Q: The target is a putative restriction endonuclease domain-containing protein from Cyanophyceae.

Target sequence: MIQALPKNLSFAEYLTYEDGTDTVYELIYGELVAMAQPTGQHADIAEFLNDTFREYIKKRSLALVSKQGAIAIQIPPVEGKDIARIPDVCVVTAEQWQNMKTRSAAIALTEPPPLLVVEIVSTNWRDDYLKKLADYEALGIPEYWIVDYLALGAARYIGTPKLPTISVYQLSEGEYLVWQFRGAERIISATFPELMLTAEQVFAGG

Starting minibinder: VSDPLFDNWTEESFRTYAREIANPLRKRIRSRAEISDEDREILAEIEEIARKAPFSDIDTQKELVREMLKLARRIQRR

Predicted complex (target, then binder):
Amino acid sequence: MIQALPKNLSFAEYLTYEDGTDTVYELIYGELVAMAQPTGQHADIAEFLNDTFREYIKKRSLALVSKQGAIAIQIPPVEGKDIARIPDVCVVTAEQWQNMKTRSAAIALTEPPPLLVVEIVSTNWRDDYLKKLADYEALGIPEYWIVDYLALGAARYIGTPKLPTISVYQLSEGEYLVWQFRGAERIISATFPELMLTAEQVFAGG
Amino acid sequence: VSDPLFDNWTEESFRTYAREIANPLRKRIRSRAEISDEDREILAEIEEIARKAPFSDIDTQKELVREMLKLARRIQRR
């Protein structure tokens, strides 16, 4: 028996919401939105990136943690309605992760933002290039990746001809600079400056 | 304002980043329909930074990376 979801939740109410299911929700304009089932390729890419970041972190003994689909990020409210997004991959400091291990894993507006967020494009590609981009820039997230493995983004975002593209946004003086990588091009990441990874390796899921 | 990304960079990180970031910047300038005198000056500065950074001490490498990012912002605004 499915009960109606509660309406108009605050971020605090979202963090404590329990309905007895294993459903993972985002908070979108005060409404709980169940996370969609990804395609197999989407899931492979997310897993591959998370594993790759973990291996980089481990090899260099960095005080960082990479998590796949596990950390909610509070977004500034819109018209008084609260928002929390769960990116496909999220990199935070080990200290931040330690502080959230015994409670709902989330980053509030009053806390330092994550270092890197990855969104893997699904059928709702516009959010990645518009709403999420603006939100993550405003939060001061130093690095944001859009992994457009199906070339769904409009040509004004990924160029012509439309090819599978990884867009890496790097925050510089409050504004995102963007670099794009395709095929055998090496991805350049400020979070992982020695990372040896090509766009096609990401799209293949390893 | 902190720059948490540089906190985890080694000397090798700075050398690698400074060398490799020049590639997408060159591509962006060269994709323009018309290359201005300012574009040529920026490209020359990018090349000089990319040449020097791998052989500079770490304090110089940090400044060269900051200069490269400043050039990237100028390119992107245009």

All structures and binding changes here are computational predictions, not observations.

What happens on changing the binder's threonine 16 to isoleucine, tyrosine 17 to isoleucine and lysine 27 to glutamate?

A: Thr16 grazes the target, Tyr17 meets target Gln170, Ile188, Ala190 and Pro193, and Lys27 pairs with target Glu185. The variant is predicted to bind far worse. The binder shifts, Ile17 keeps only Pro193, and the salt bridge disappears; both losses probably contribute.

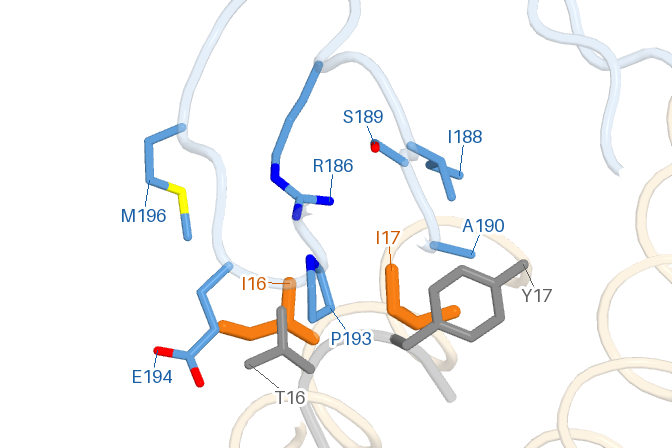
Tyrosine 17 and threonine 16 (gray) to isoleucine (orange), with target Ile188, Pro193 and Glu194 (blue). These views use one predicted model apiece and draw its polar contacts as dashes; some don't hold up in repeat predictions, and the text doesn't count them.

Q: And proline 4 to leucine, arginine 73 to glutamate and glutamine 76 to glycine?

A: Pro4 brushes target Leu115, Arg73 pairs with target Glu173, and Gln76 hydrogen-bonds to the target backbone at Tyr176 and Val178. The modelled interface deteriorates sharply. No reliable pose emerges, perhaps because glutamate faces acidic neighbours and glycine cannot supply those bonds.

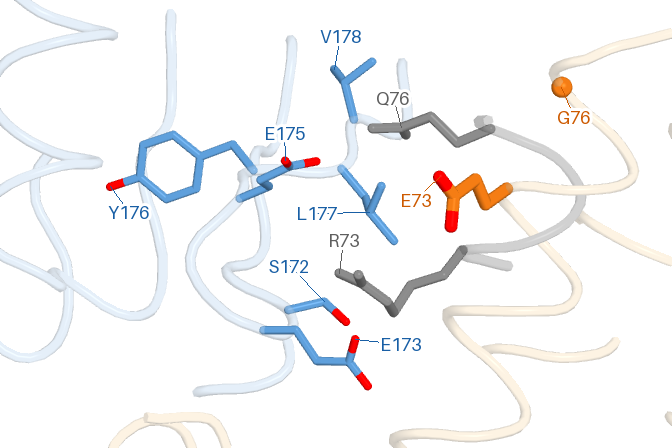
Arginine 73 to glutamate and glutamine 76 to glycine, near target Glu173 and Val178.

Q: What about isoleucine 21 to asparagine, leucine 25 to isoleucine and arginine 28 to histidine?

A: Ile21 rests on target Trp179 and Ile188, Leu25 skims Trp179, and Arg28 bonds to target Val178's backbone. This is expected to reduce affinity greatly. Ile25 packs against Trp179, but Asn21 and His28 scarcely reach it. Losing Arg28's hydrogen bond may matter.

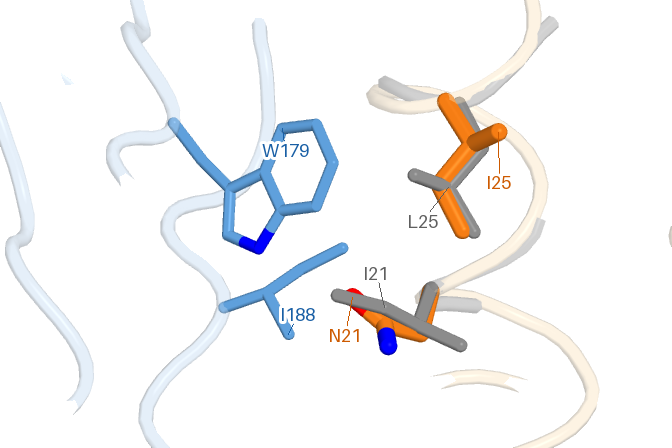
Isoleucine 21 to asparagine and leucine 25 to isoleucine, beside target Trp179 and Ile188.

Q: Leucine 25 to tryptophan, lysine 27 to aspartate and arginine 77 to glutamine?

A: Leu25 and Arg77 lightly touch target Trp179 and Glu175 respectively, while Lys27 has its salt bridge. The modelled interaction gets much weaker. Trp25 meets Trp179, but that bridge and the Tyr17 and Arg28 hydrogen bonds vanish, apparently outweighing the added packing.

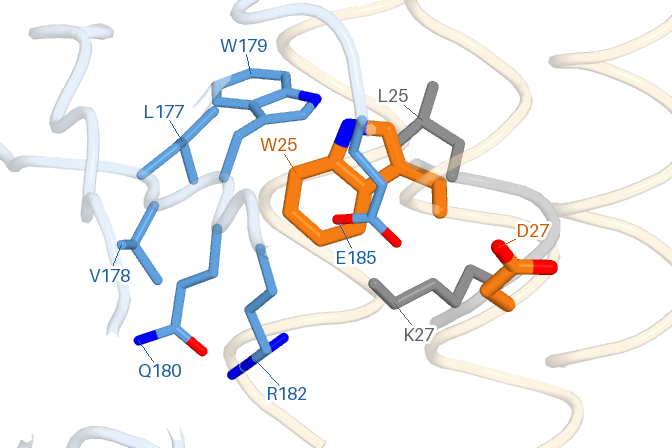
Leucine 25 to tryptophan and lysine 27 to aspartate, with target Trp179 and Glu185.

Q: How about asparagine 8 to methionine, tryptophan 9 to lysine and glutamine 76 to methionine?

A: Asn8 touches target Leu62, Trp9 covers target Ala190 and Pro193, and Gln76 holds the target backbone. The replacements are predicted to weaken binding severely. Placement becomes uncertain, plausibly through losing Trp9's ring and Gln76's amide.

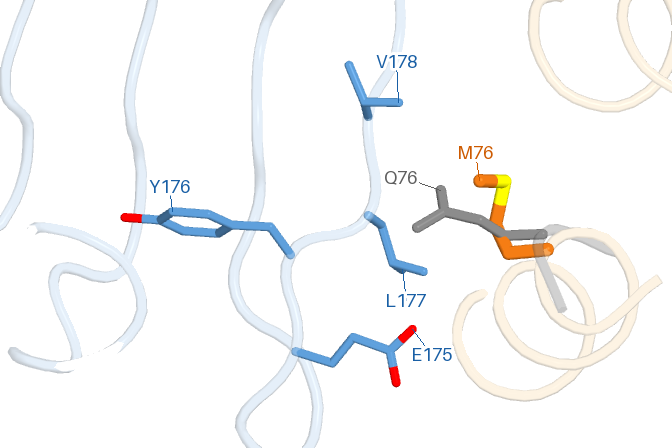
Glutamine 76 to methionine, overlaid on the parent's pose near target Tyr176 and Val178.

Q: Glutamate 12 to glutamine, glutamate 20 to glutamine and glutamine 76 to asparagine?

A: The original residues contact target Glu194, Ile188 and the backbone around Leu177, respectively. Predicted binding is much worse, with no dependable pose. Asparagine may be too short for the backbone bonds, though its effect is not isolated.

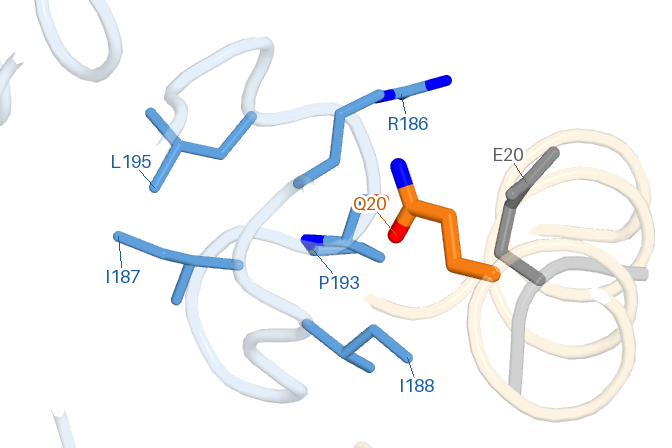
Glutamate 20 to glutamine, near target Arg186 and Ile188.

Q: What of serine 13 to threonine, tyrosine 17 to arginine and glutamate 20 to alanine?

A: Ser13 hydrogen-bonds to target Glu194, while Tyr17 and Glu20 lie against target Ile188. A large reduction in affinity is expected. The binder cannot be placed reliably; arginine may suit Tyr17's mostly nonpolar patch poorly.

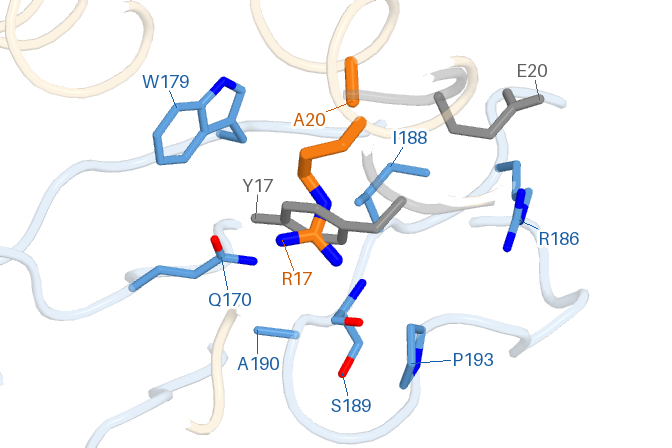
Tyrosine 17 to arginine and glutamate 20 to alanine, by target Ile188 and Pro193.

Q: Valine 1 to isoleucine, proline 24 to alanine and lysine 70 to arginine?

A: Only Pro24 makes steady contact, with target Trp179 and Ile188. This variant is predicted to bind better and becomes the parent sequence. Ala24 retains Trp179, and Arg70 forms a salt bridge with target Glu173. That pairing could help, as could removing proline from a helix.

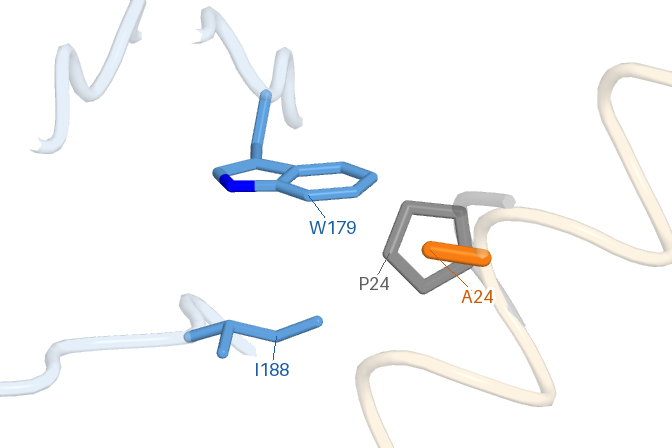
Proline 24 to alanine, beside target Trp179 and Ile188.

Q: And arginine 19 to alanine, glutamate 20 to asparagine and isoleucine 21 to threonine?

A: Arg19 sits near the target's like-charged Arg186, Glu20 pairs with Arg186, and Ile21 spans target Trp179 and Ile188. Predicted affinity is about unchanged, so the parent stays. Asn20 keeps Ile188 and Thr21 keeps Trp179; relieved repulsion may offset the lost contacts.

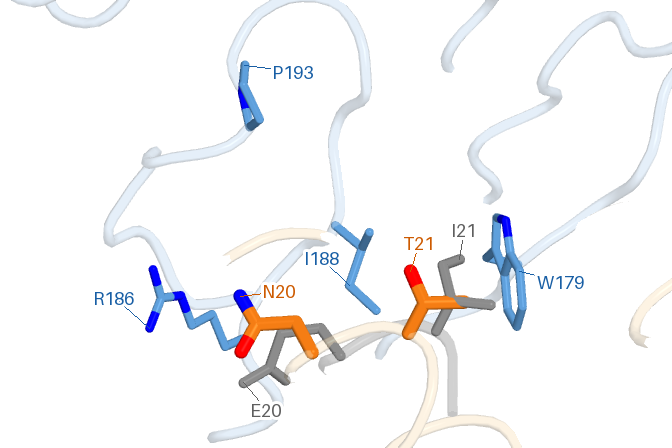
Glutamate 20 to asparagine and isoleucine 21 to threonine, with target Trp179, Arg186 and Ile188.

Q: Serine 13 to alanine, threonine 16 to alanine and arginine 70 to lysine?

A: Ser13 bonds to target Glu194, Thr16 is peripheral, and Arg70 pairs with target Glu173. The modelled interface deteriorates greatly. Ala13 still touches target Pro193, but the hydrogen bond and salt bridge are gone, a likely explanation.

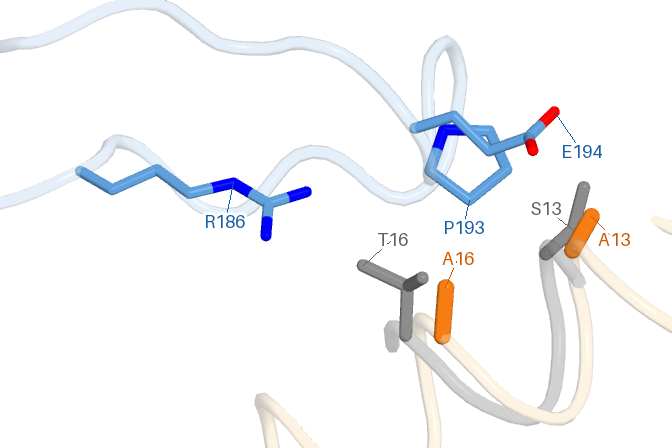
Serine 13 and threonine 16 to alanine, near target Pro193 and Glu194.

Q: How do glutamate 12 to arginine, glutamate 20 to tyrosine and arginine 73 to methionine fare?

A: Glu12 touches target Glu194, Glu20 pairs with target Arg186, and Arg73 bonds to target Ser172, Glu173 and Glu175. Binding is predicted to weaken substantially. Arg12 pairs with Glu194, Tyr20 packs broadly, and Met73 reaches target Trp179. However, binder Thr10 and Ser13 lose their hydrogen bonds to Glu194, possibly outweighing those gains.

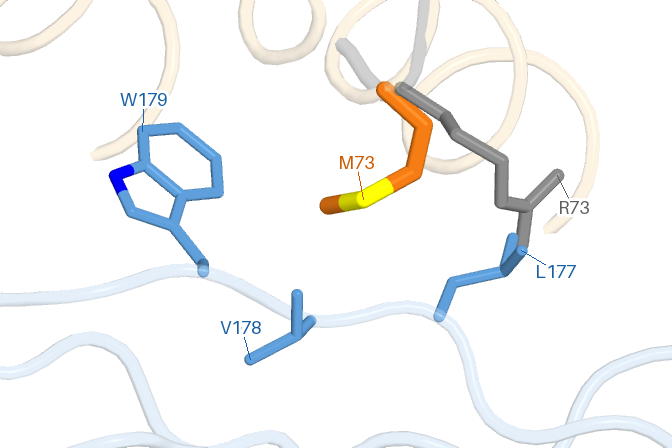
Arginine 73 to methionine near target Leu177 and Trp179, with the parent overlaid on the new pose.

Q: Glutamate 20 to leucine, leucine 25 to isoleucine and arginine 73 to leucine?

A: Glu20 and Arg73 make those same salt bridges, and Leu25 rests on target Trp179. The combination is expected to enhance affinity and becomes the parent sequence. Leu20 lies against target Arg186 and Ile188, Ile25 against Trp179, and Leu73 against target Ser172, Glu175 and Leu177. Binder Gln76 regains a backbone bond, while Tyr17 loses its hydrogen bond. Nonpolar packing seemingly compensates for the missing charges.

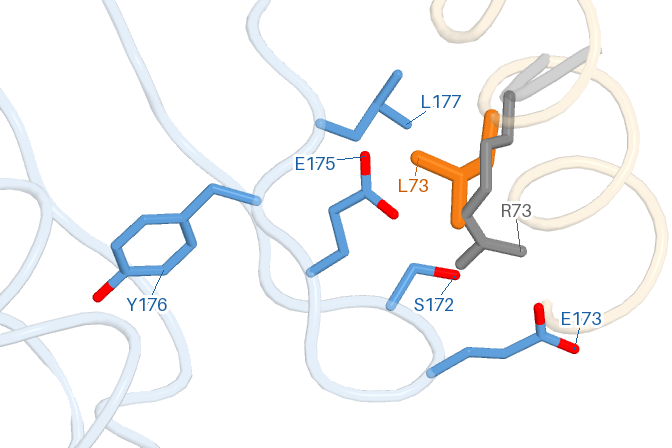
Arginine 73 to leucine, beside target Ser172, Glu175 and Leu177.

Q: What about leucine 5 to isoleucine, tryptophan 9 to phenylalanine and isoleucine 21 to asparagine?

A: Leu5 contacts target Leu115, Pro142, Ala190 and Thr191, Trp9 bonds to Ala190's backbone, and Ile21 spans target Trp179 and Ile188. The modelled interaction gets weaker. Asn21 hydrogen-bonds to Trp179, but Ile5 packs less, Phe9 lacks the backbone bond, and the bonds to target Glu194 disappear, suggesting a loosened N-terminal segment.

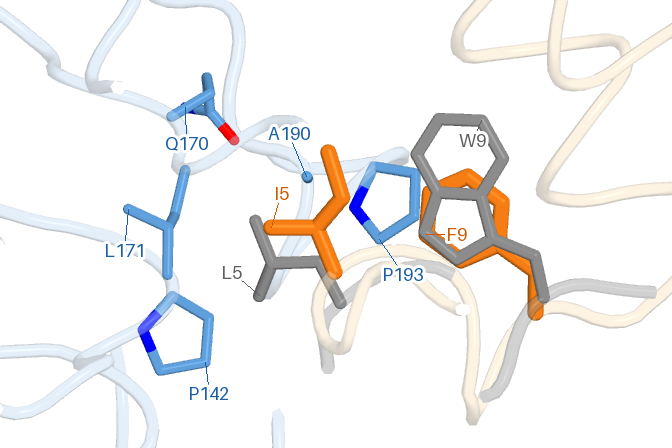
Leucine 5 to isoleucine and tryptophan 9 to phenylalanine near target Pro142 and Ala190, with the parent overlaid on the new pose.

Q: Threonine 16 to valine, isoleucine 21 to asparagine and glutamate 38 to aspartate?

A: Thr16 grazes the target, Ile21 packs as before, and Glu38 makes no lasting contact. Expected affinity hardly changes, and the parent stays. Asn21 again bonds to target Trp179, perhaps replacing lost packing. This points toward positions 5 and 9 for the previous decline.

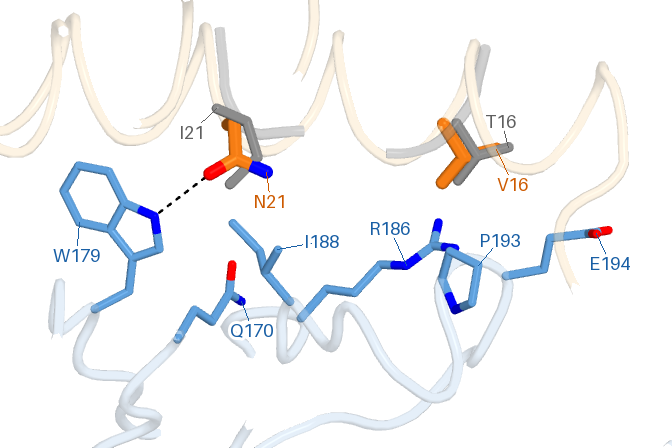
Isoleucine 21 to asparagine and threonine 16 to valine, with target Trp179 and Pro193.

Q: And glutamate 12 to asparagine, alanine 24 to methionine and arginine 28 to isoleucine?

A: Glu12 touches target Glu194, Ala24 meets target Trp179, and Arg28 bonds to target Val178. The variant is predicted to bind much worse. Asn12 bonds to Glu194 and Met24 keeps Trp179, but the binder shifts and positions 28 and 76 lose backbone hydrogen bonding, a plausible cause.

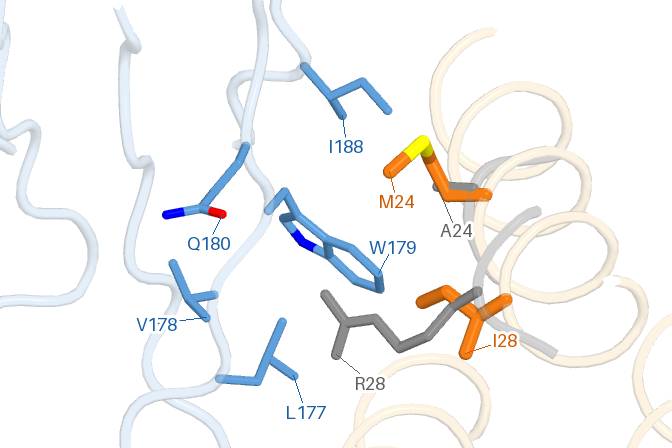
Alanine 24 to methionine and arginine 28 to isoleucine, near target Val178 and Trp179.

Q: Which design comes out best?

A: The predictions favor the one carrying Ile1, Leu20, Ala24, Ile25, Arg70 and Leu73: ISDPLFDNWTEESFRTYARLIANAIRKRIRSRAEISDEDREILAEIEEIARKAPFSDIDTQKELVREMLRLALRIQRR

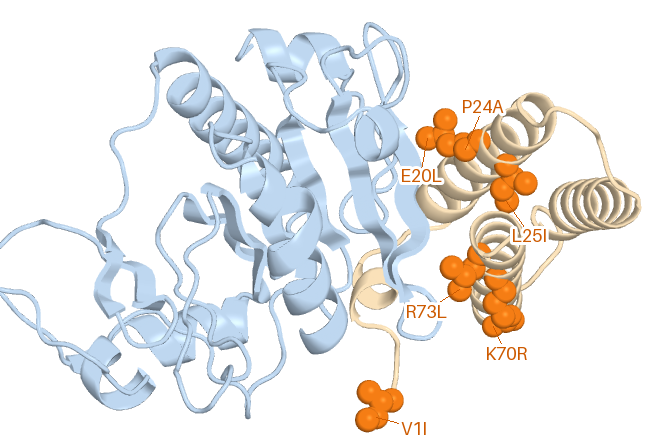
The final complex, with the target pale blue, the binder pale orange and replaced side chains as orange spheres.

Q: What does this target want from a binder?

A: The predictions favor nonpolar packing framed by hydrogen bonds. Binder Leu5 and aromatic Trp9 and Tyr17 cover the patch around target Ala190, while aliphatic residues at binder positions 20, 24, 25 and 73 cover target Ile188, Trp179 and Leu177. Position 21 tolerates small polar residues.

They also favor long hydrogen-bonding side chains, binder Arg28 and Gln76, along the target's strand backbone; the hydroxyl-bearing Thr10 and Ser13 by target Glu194; and positive Lys27 and Arg70 near target Glu185 and Glu173. They disfavor acids at 27, losing the rings at 9 or 17, and replacing Arg28 or Gln76, although grouped replacements leave each position's contribution an inference.